# Mutations at the interface of a minibinder and a lytic transglycosylase

The target is a lytic transglycosylase from Pseudomonadota, or possibly one domain of it. Enzymes of this family cleave the glycan strands of the bacterial cell wall.

Target sequence: MVSGLTAALLTCVLRAGDAMQVPPQLLISVMSVEGGAIGTVAHNRNATEDLGLMQINTGAWLDLVAQAQFGGNQRDAYVRLRDDGCYNIEVGAWILSRAIASEGGDVWAGVGRYHSNTPALKRGYAIKVKEAYERLFSRPG

Starting minibinder, 75 residues: MTEEEKEEKLEEAKEEFEEELESSDPDTSREVLLEKIIEFVEKLVESFGGASPENFPYYFRFVSRLLELRDEKLA

Backbone model:
């Protein structure tokens, strides 16, 4: 079960995955592991937050998103990332696409980089997402 | 709707999409095929009576299969 995913959001996943050339199944698997939903805010020890379905980190991404699409207005970017499920998915897909590209196209290394550049955390996260992928998309039985 | 009826509808929808691909222009773009996949997903969701969480395993299988078929068409 992927908490917080609706049929309408599934359409957004398909569009975002296609636009960013990231498999939609991979996006769903990341969402399953992150456990986020529209409006979800997780607070980090370093005073940053993780927002929404894809748990997008404000420290890493808020300023870039604000400058690129909100004229520098961080408040508007924050609210949009937190509360707009489709926008959150689009930005998350872009981040994952960048992470995969940074790993030379290695999908699972890129998935790990989405979470962390610390090698043990990177490998651990990739294992969790791969396990979710297999559970969600392997045929039963 | 029984699990058997859901499986039948999923298979019927898949076969219909396969026929759509076979009849499509050889130069059909990736974007056009994505829109058709979305249309078929929306129709399947409606035929299942909406987005009940119990139906998402069927939707995930369907999405994955249709994406595979598109990739084969575009290869």
């Amino acid at each position: 079960m992927v908490s917080g995913l609706t049929a309408a959001l599934l359409t957004c996943v398909l569009r975002a995955g296609d636009a960013m050339q990231v498999p939609p199944q991979l996006l769903i698997s990341v969402m399953s592991v992150e456990g986020g939903a529209i409006g979800t805010v997780a607070h980090n020890r370093n005073a940053t937050e993780d927002l929404g379905l894809m748990q997008i980190n404000t420290g890493a991404w808020l300023d870039l998103v604000a400058q690129a699409q909100f004229g520098g207005n961080q408040r508007d970017a924050y609210v949009r990332l937190r509360d707009d499920g489709c926008y959150n998915i689009e930005v998350g897909a872009w981040i994952l696409s960048r992470a995969i590209a940074s790993e030379g196209g290695d999908v699972w290394a890129g998935v790990g980089r989405y979470h962390s550049n610390t090698p043990a955390l990177k490998r651990g996260y990739a294992i969790k997402v791969k396990e979710a992928y297999e559970r969600l998309f392997s045929r039963p039985g | 709707m029984t699990e058997e009826e859901k499986e039948e509808k999923l298979e019927e929808a898949k076969e219909e999409f396969e026929e759509e691909l076979e009849s499509s222009d050889p130069d059909t773009s990736r974007e056009v095929l994505l829109e058709k996949i979305i249309e078929f997903v929306e129709k399947l969701v409606e035929s299942f009576g909406g987005a009940s969480p119990e139906n998402f395993p069927y939707y995930f299988r369907f999405v994955s299969r249709l994406l595979e078929l598109r990739d084969e068409k575009l290869a």

The site combines the target's N-terminal loop, the helix running through Ala7, Thr11, Leu14, Arg15 and Asp18, and a neighboring patch of Pro24, Gln25, Ile28, Leu136 and Phe137. The binder meets it with helices 2 and 3 and the loop between them.

All structures and outcomes here are predictions, with no affinity measurement behind them. Each candidate is built from and compared with the template, the best design so far.

## L34R and I38E

Both mutations fall in binder helix 2, where Leu34 rests against the target's Leu14 and Asp18, and Ile38 against its Thr11, Leu14 and Arg15. The candidate is a far poorer predicted binder and cannot be placed on the target with confidence. Charged groups probably make poor cover for Leu14, although the two effects cannot be separated.

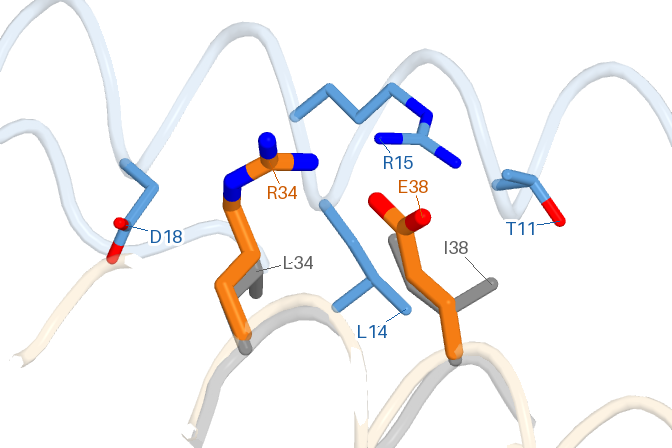
L34R and I38E laid onto the template's pose near Thr11, Leu14, Arg15 and Asp18, with old side chains gray, new ones orange and target residues blue. The close-ups each come from a single predicted structure, whose polar contacts are dashed; the text goes by what most predictions agree on, which may be fewer bonds.

## E42Q and A51S

Glu42 in helix 2 only grazes the target's Thr11, while Ala51 in the loop lies against its Ala7. The calculation strongly favors this pair, which forms the new template. Gln42 remains marginal, but Ser51 hydrogen-bonds to the backbone of Ala7. That bond is a plausible source of the gain, though removing the charge at position 42 may also contribute.

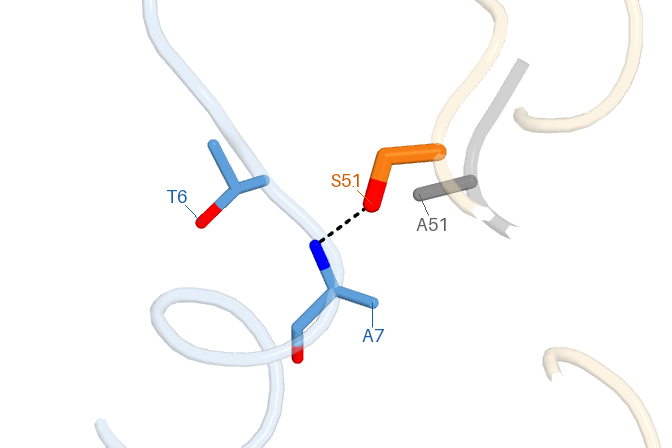
A51S beside the target's Thr6 and Ala7.

## Y59M

Tyr59, in helix 3, makes only glancing contact with the target's Leu10. With methionine there, the design is a poorer predicted binder. Met59 is equally peripheral, but the binder's Ser51 loses its hydrogen bond, and its Phe56 and Phe60 leave Thr6 and Val2, even as helix 2 gains contacts. The ring may help position the binder against the target's N-terminus.

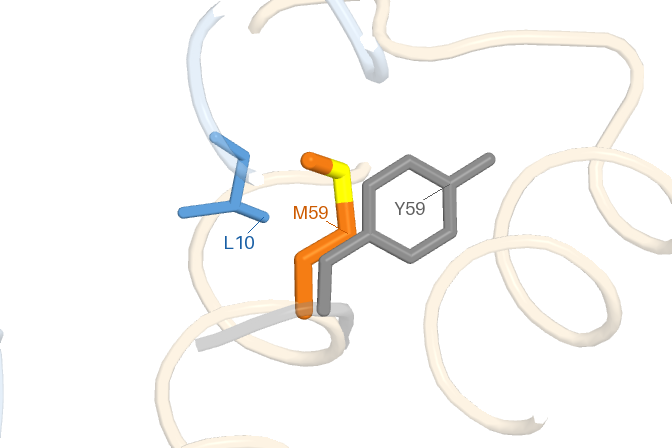
Y59M near the target's Leu10.

## I37M and F60I

Ile37 in helix 2 brushes the target's Leu14, and Phe60 in helix 3 sits among its Val2, Leu5, Ile28, Leu136 and Phe137. The calculation disfavors the candidate. Met37 makes no lasting contact, and Ile60 no longer reaches Val2 or Leu5. The binder's Ser64 and Arg70 also lose their bonds to Gln25 and Asp18. Isoleucine may be too small for this hydrophobic pocket, but neither mutation is tested alone.

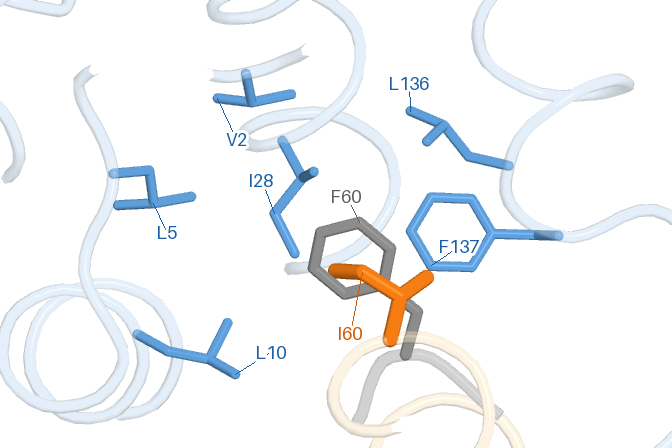
F60I among the target's Val2, Leu5, Ile28, Leu136 and Phe137.

## S64D

Ser64 in helix 3 hydrogen-bonds to the target's Gln25. Aspartate makes a better predicted binder, and S64D joins the template. Asp64 keeps the bond and adds contact with the target's Phe137, so a short polar group seems to suit the pocket's rim. Its charge may also complement the target's nearby Arg139, although no salt bridge appears.

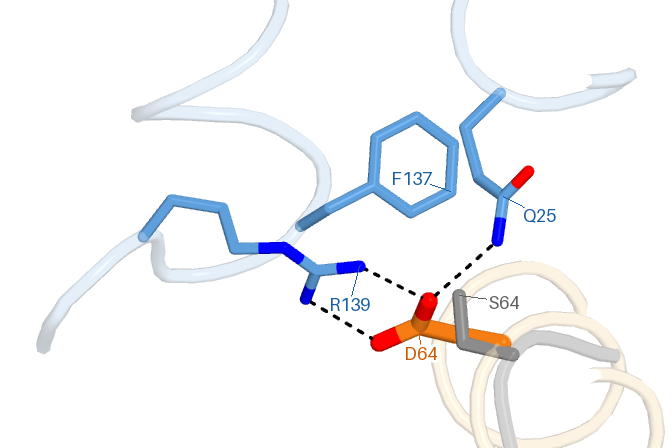
S64D with the target's Gln25, Phe137 and Arg139.

## D64M

Methionine now replaces Asp64, the partner of the target's Gln25 and Phe137. This mutation is heavily disfavored by the calculation. Met64 leans on Gln25 without a hydrogen bond and loses Phe137, while the binder's Ile38, Phe56 and Phe60 each give up contact. A long nonpolar chain apparently cannot stand in for a short polar one here.

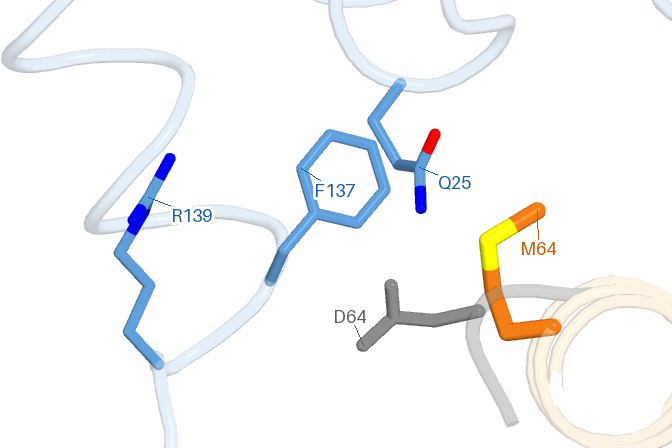
D64M with the target's Gln25, Phe137 and Arg139.

## F60Y and D64E

This candidate adds a hydroxyl to Phe60, in the pocket around the target's Ile28, and lengthens Asp64, which meets its Gln25 and Phe137. The result is a much poorer predicted binder. Tyr60 holds the pocket except for Val2, and Glu64 touches Phe137 but loses the bond to Gln25. The extra methylene may carry the carboxylate out of position, though the tyrosine could share responsibility.

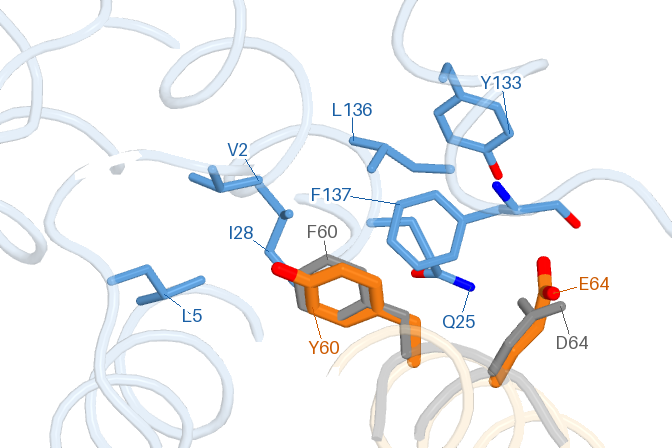
F60Y and D64E near the target's Val2, Leu5, Gln25, Ile28, Leu136 and Phe137.

## P53A

Pro53, early in helix 3, touches the target's Met1. Predicted binding is essentially unchanged by alanine, and the template keeps proline. Ala53 makes the same contact, which suggests that the ring is dispensable at this edge.

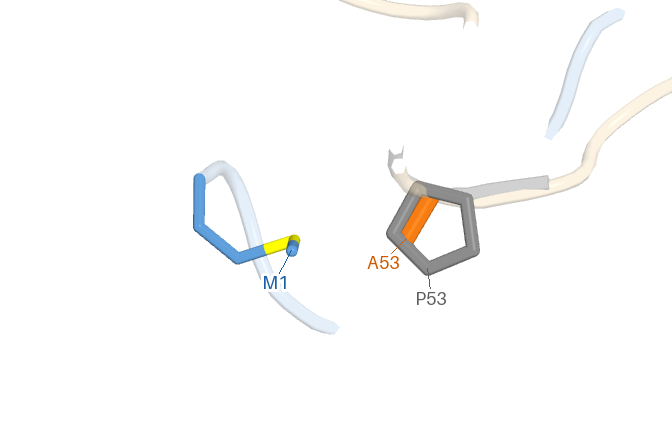
P53A beside the target's Met1.

## I38M and Q42W

In helix 2, Ile38 covers the target's Thr11, Leu14 and Arg15, whereas Gln42 scarcely reaches Thr11. The pair is disfavored by the calculation. Met38 keeps the same partners, and Trp42 spreads over the target's Leu5, Thr6, Ala7 and Leu10. However, the binder shifts: its Leu34 leaves Leu14, its Val45 leaves Ala7, and its Ser51 bonds to the backbone of Leu5 instead. The bulky indole may win its contacts by displacing others.

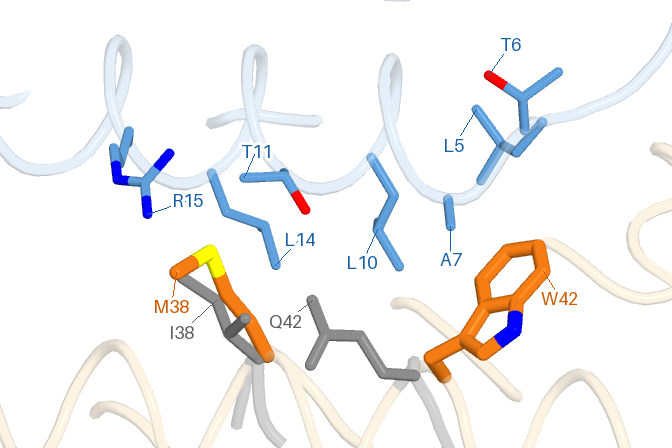
I38M and Q42W along the target's Leu5, Ala7, Leu10, Thr11, Leu14 and Arg15.

## R30Y and L34F

Arg30 in helix 2 forms a salt bridge with the target's Asp18, and Leu34 contacts both Asp18 and Leu14. Two aromatic rings here yield a far poorer predicted binder. Tyr30 touches and hydrogen-bonds to Asp18, and Phe34 adds contact with Arg15, but the binder's Arg70 also loses its bridge to Asp18. Leaving that carboxylate without a positive partner probably outweighs the added packing.

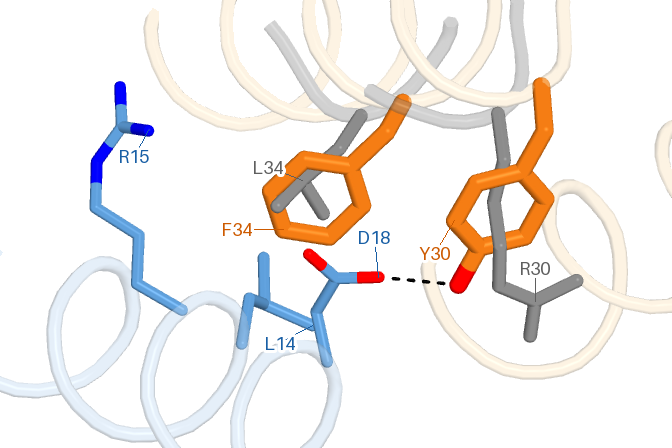
R30Y and L34F near the target's Leu14, Arg15 and Asp18.

## E35D and S51L

Glu35 in helix 2 pairs with the target's Arg15, and Ser51 in the loop bonds to the backbone of its Ala7. The calculation has no real preference between this candidate and the template, which is retained. Asp35 keeps the salt bridge, and Leu51 settles against the target's Leu5 and Thr6. In a shifted pose, the binder's Gln42 hydrogen-bonds to Thr11 and the Ala7 backbone, perhaps compensating for the missing serine.

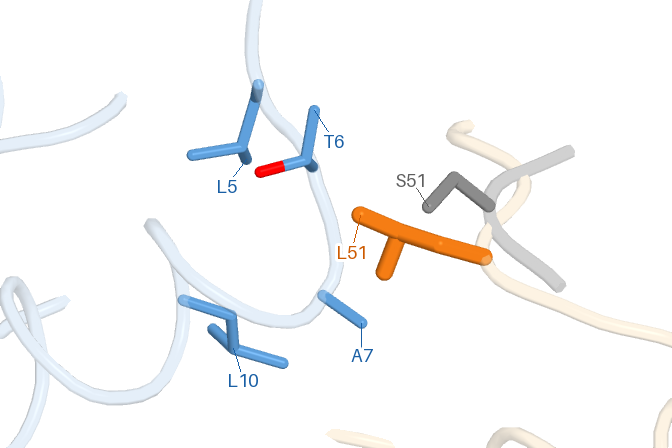
S51L near the target's Leu5, Thr6, Ala7 and Leu10, with the template laid onto the new pose.

## E35G and F60Y

Here the mutations fall on Glu35, the partner of the target's Arg15, and Phe60, which fills the pocket around its Ile28. The candidate is about as good a predicted binder as the template and is not adopted. Gly35 has no stable contact, and Tyr60 again loses only Val2, while the binder's Gln42 and Leu67 gain contact with Thr11 and Leu14. The Arg15 bridge thus seems dispensable in this setting. Tolerance of tyrosine also points toward D64E as the liability in the earlier pair.

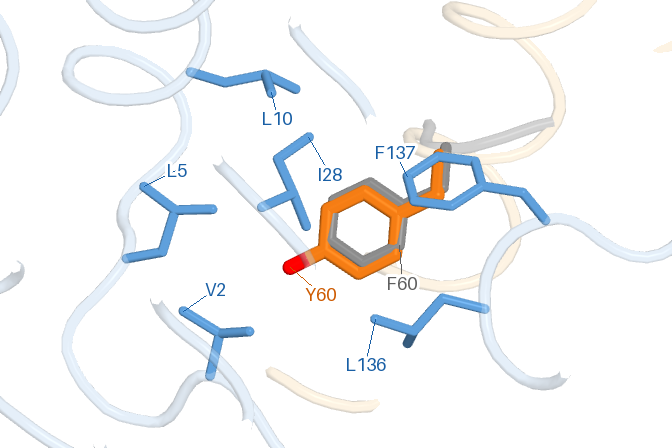
F60Y among the target's Val2, Leu5, Ile28, Leu136 and Phe137.

## R30K and L67P

Arg30 in helix 2 bridges to the target's Asp18, and Leu67 in helix 3 lies on its Pro24. Together the mutations give a poorer predicted binder. The pose changes, and neither new residue holds a steady contact. Proline may distort the helix, and lysine lacks arginine's broad guanidinium group, so either could contribute.

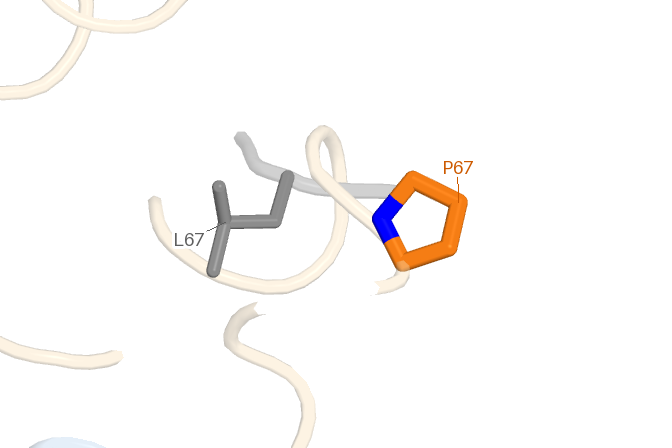
L67P, with the template laid onto the new pose and no target residue near enough to draw.

## R70Y

Arg70, late in helix 3, also forms a salt bridge with the target's Asp18. The calculation strongly disfavors tyrosine in its place. Tyr70 hydrogen-bonds to Asp18, and the binder's Leu67 takes over from Val63 against Leu14. This single mutation suggests that a neutral hydrogen bond is no substitute for the charge pair.

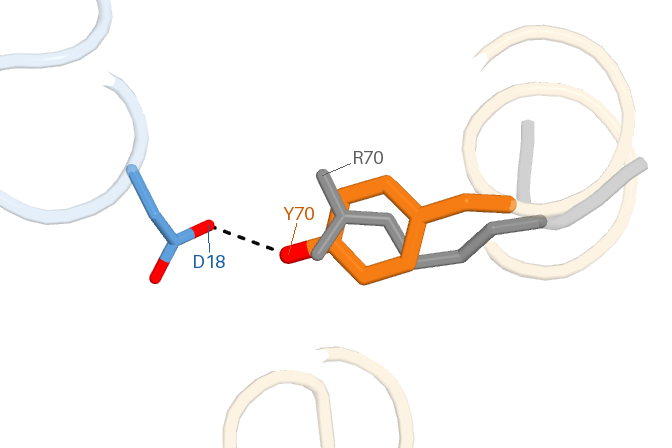
R70Y beside the target's Asp18.

## L67I

Leu67, resting on the target's Pro24, becomes its isomer isoleucine. The two are comparable predicted binders, so leucine stays. Ile67 preserves the contact, implying that either branched hydrophobic shape fits.

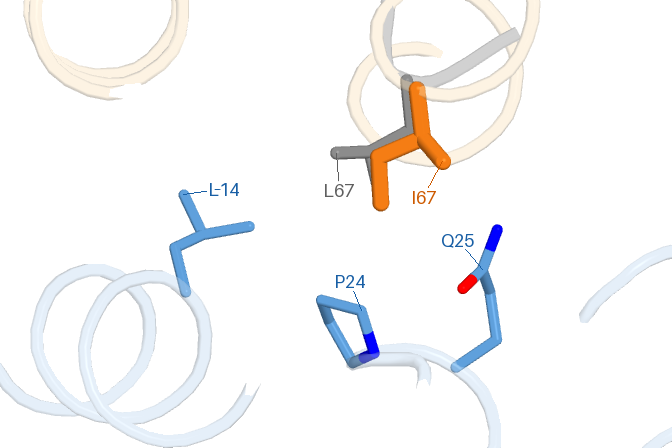
L67I near the target's Leu14, Pro24 and Gln25.

## E35D

Glu35, paired with the target's Arg15, is shortened with no accompanying mutation. This candidate is a poorer predicted binder. Asp35 still forms the salt bridge, so the contacts do not explain the decline. Aspartate's weaker helix propensity is a doubtful explanation, since glycine is tolerated alongside F60Y. The companion mutations may have masked a cost at position 35 in both earlier pairs.

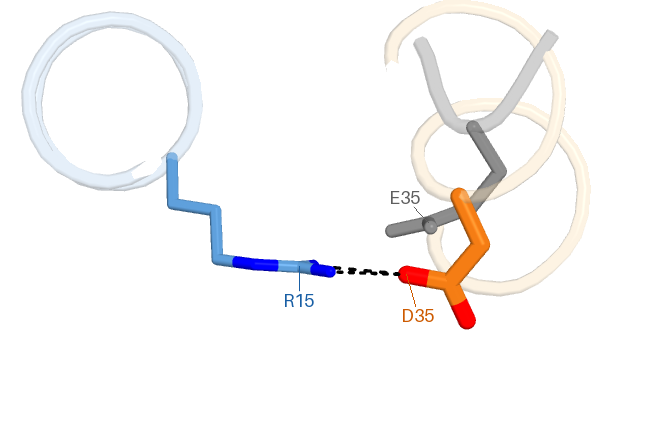
E35D beside the target's Arg15.

## What the target asks of a binder

The best design carries E42Q, A51S and S64D. It is a far better predicted binder than the starting sequence, with a confidently modelled interface.

Its sequence: MTEEEKEEKLEEAKEEFEEELESSDPDTSREVLLEKIIEFVQKLVESFGGSSPENFPYYFRFVDRLLELRDEKLA

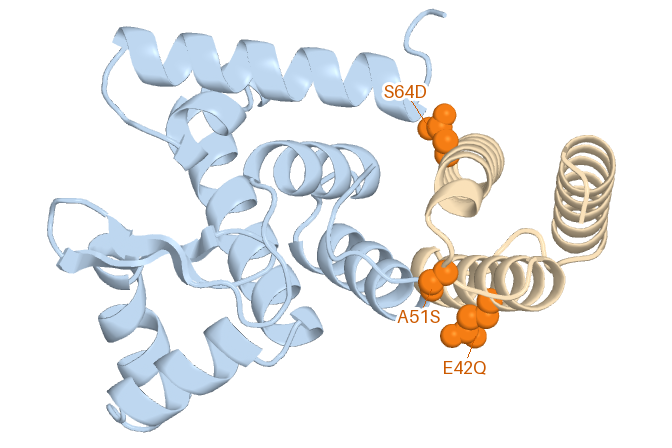
The final complex, with the target pale blue, the binder pale orange and side chains that differ from the start as orange spheres.

The predictions favor a hydrophobic center, with binder Leu34, Ile38 and Val63 over the target's Leu14, Phe56 against its N-terminal loop, and an aromatic ring at position 60 in the Ile28 pocket. Around this center they favor arginines at 30 and 70 facing Asp18, and a short polar residue at 64, preferably aspartate, facing Gln25. Gln42 and Ser51 are favored as a pair, with the serine bonding to the Ala7 backbone. Tyr59 and Glu35 are best retained, while position 53 accepts alanine and position 67 isoleucine.

The calculation disfavors tyrosine in place of Arg70 and long side chains at 64. On evidence from paired mutations, it also argues against charges at 34 and 38, aromatic rings at 30 and 34, tryptophan at 42 and proline at 67. Added bulk is not favored where it costs the bonds to the target's Asp18 and Gln25.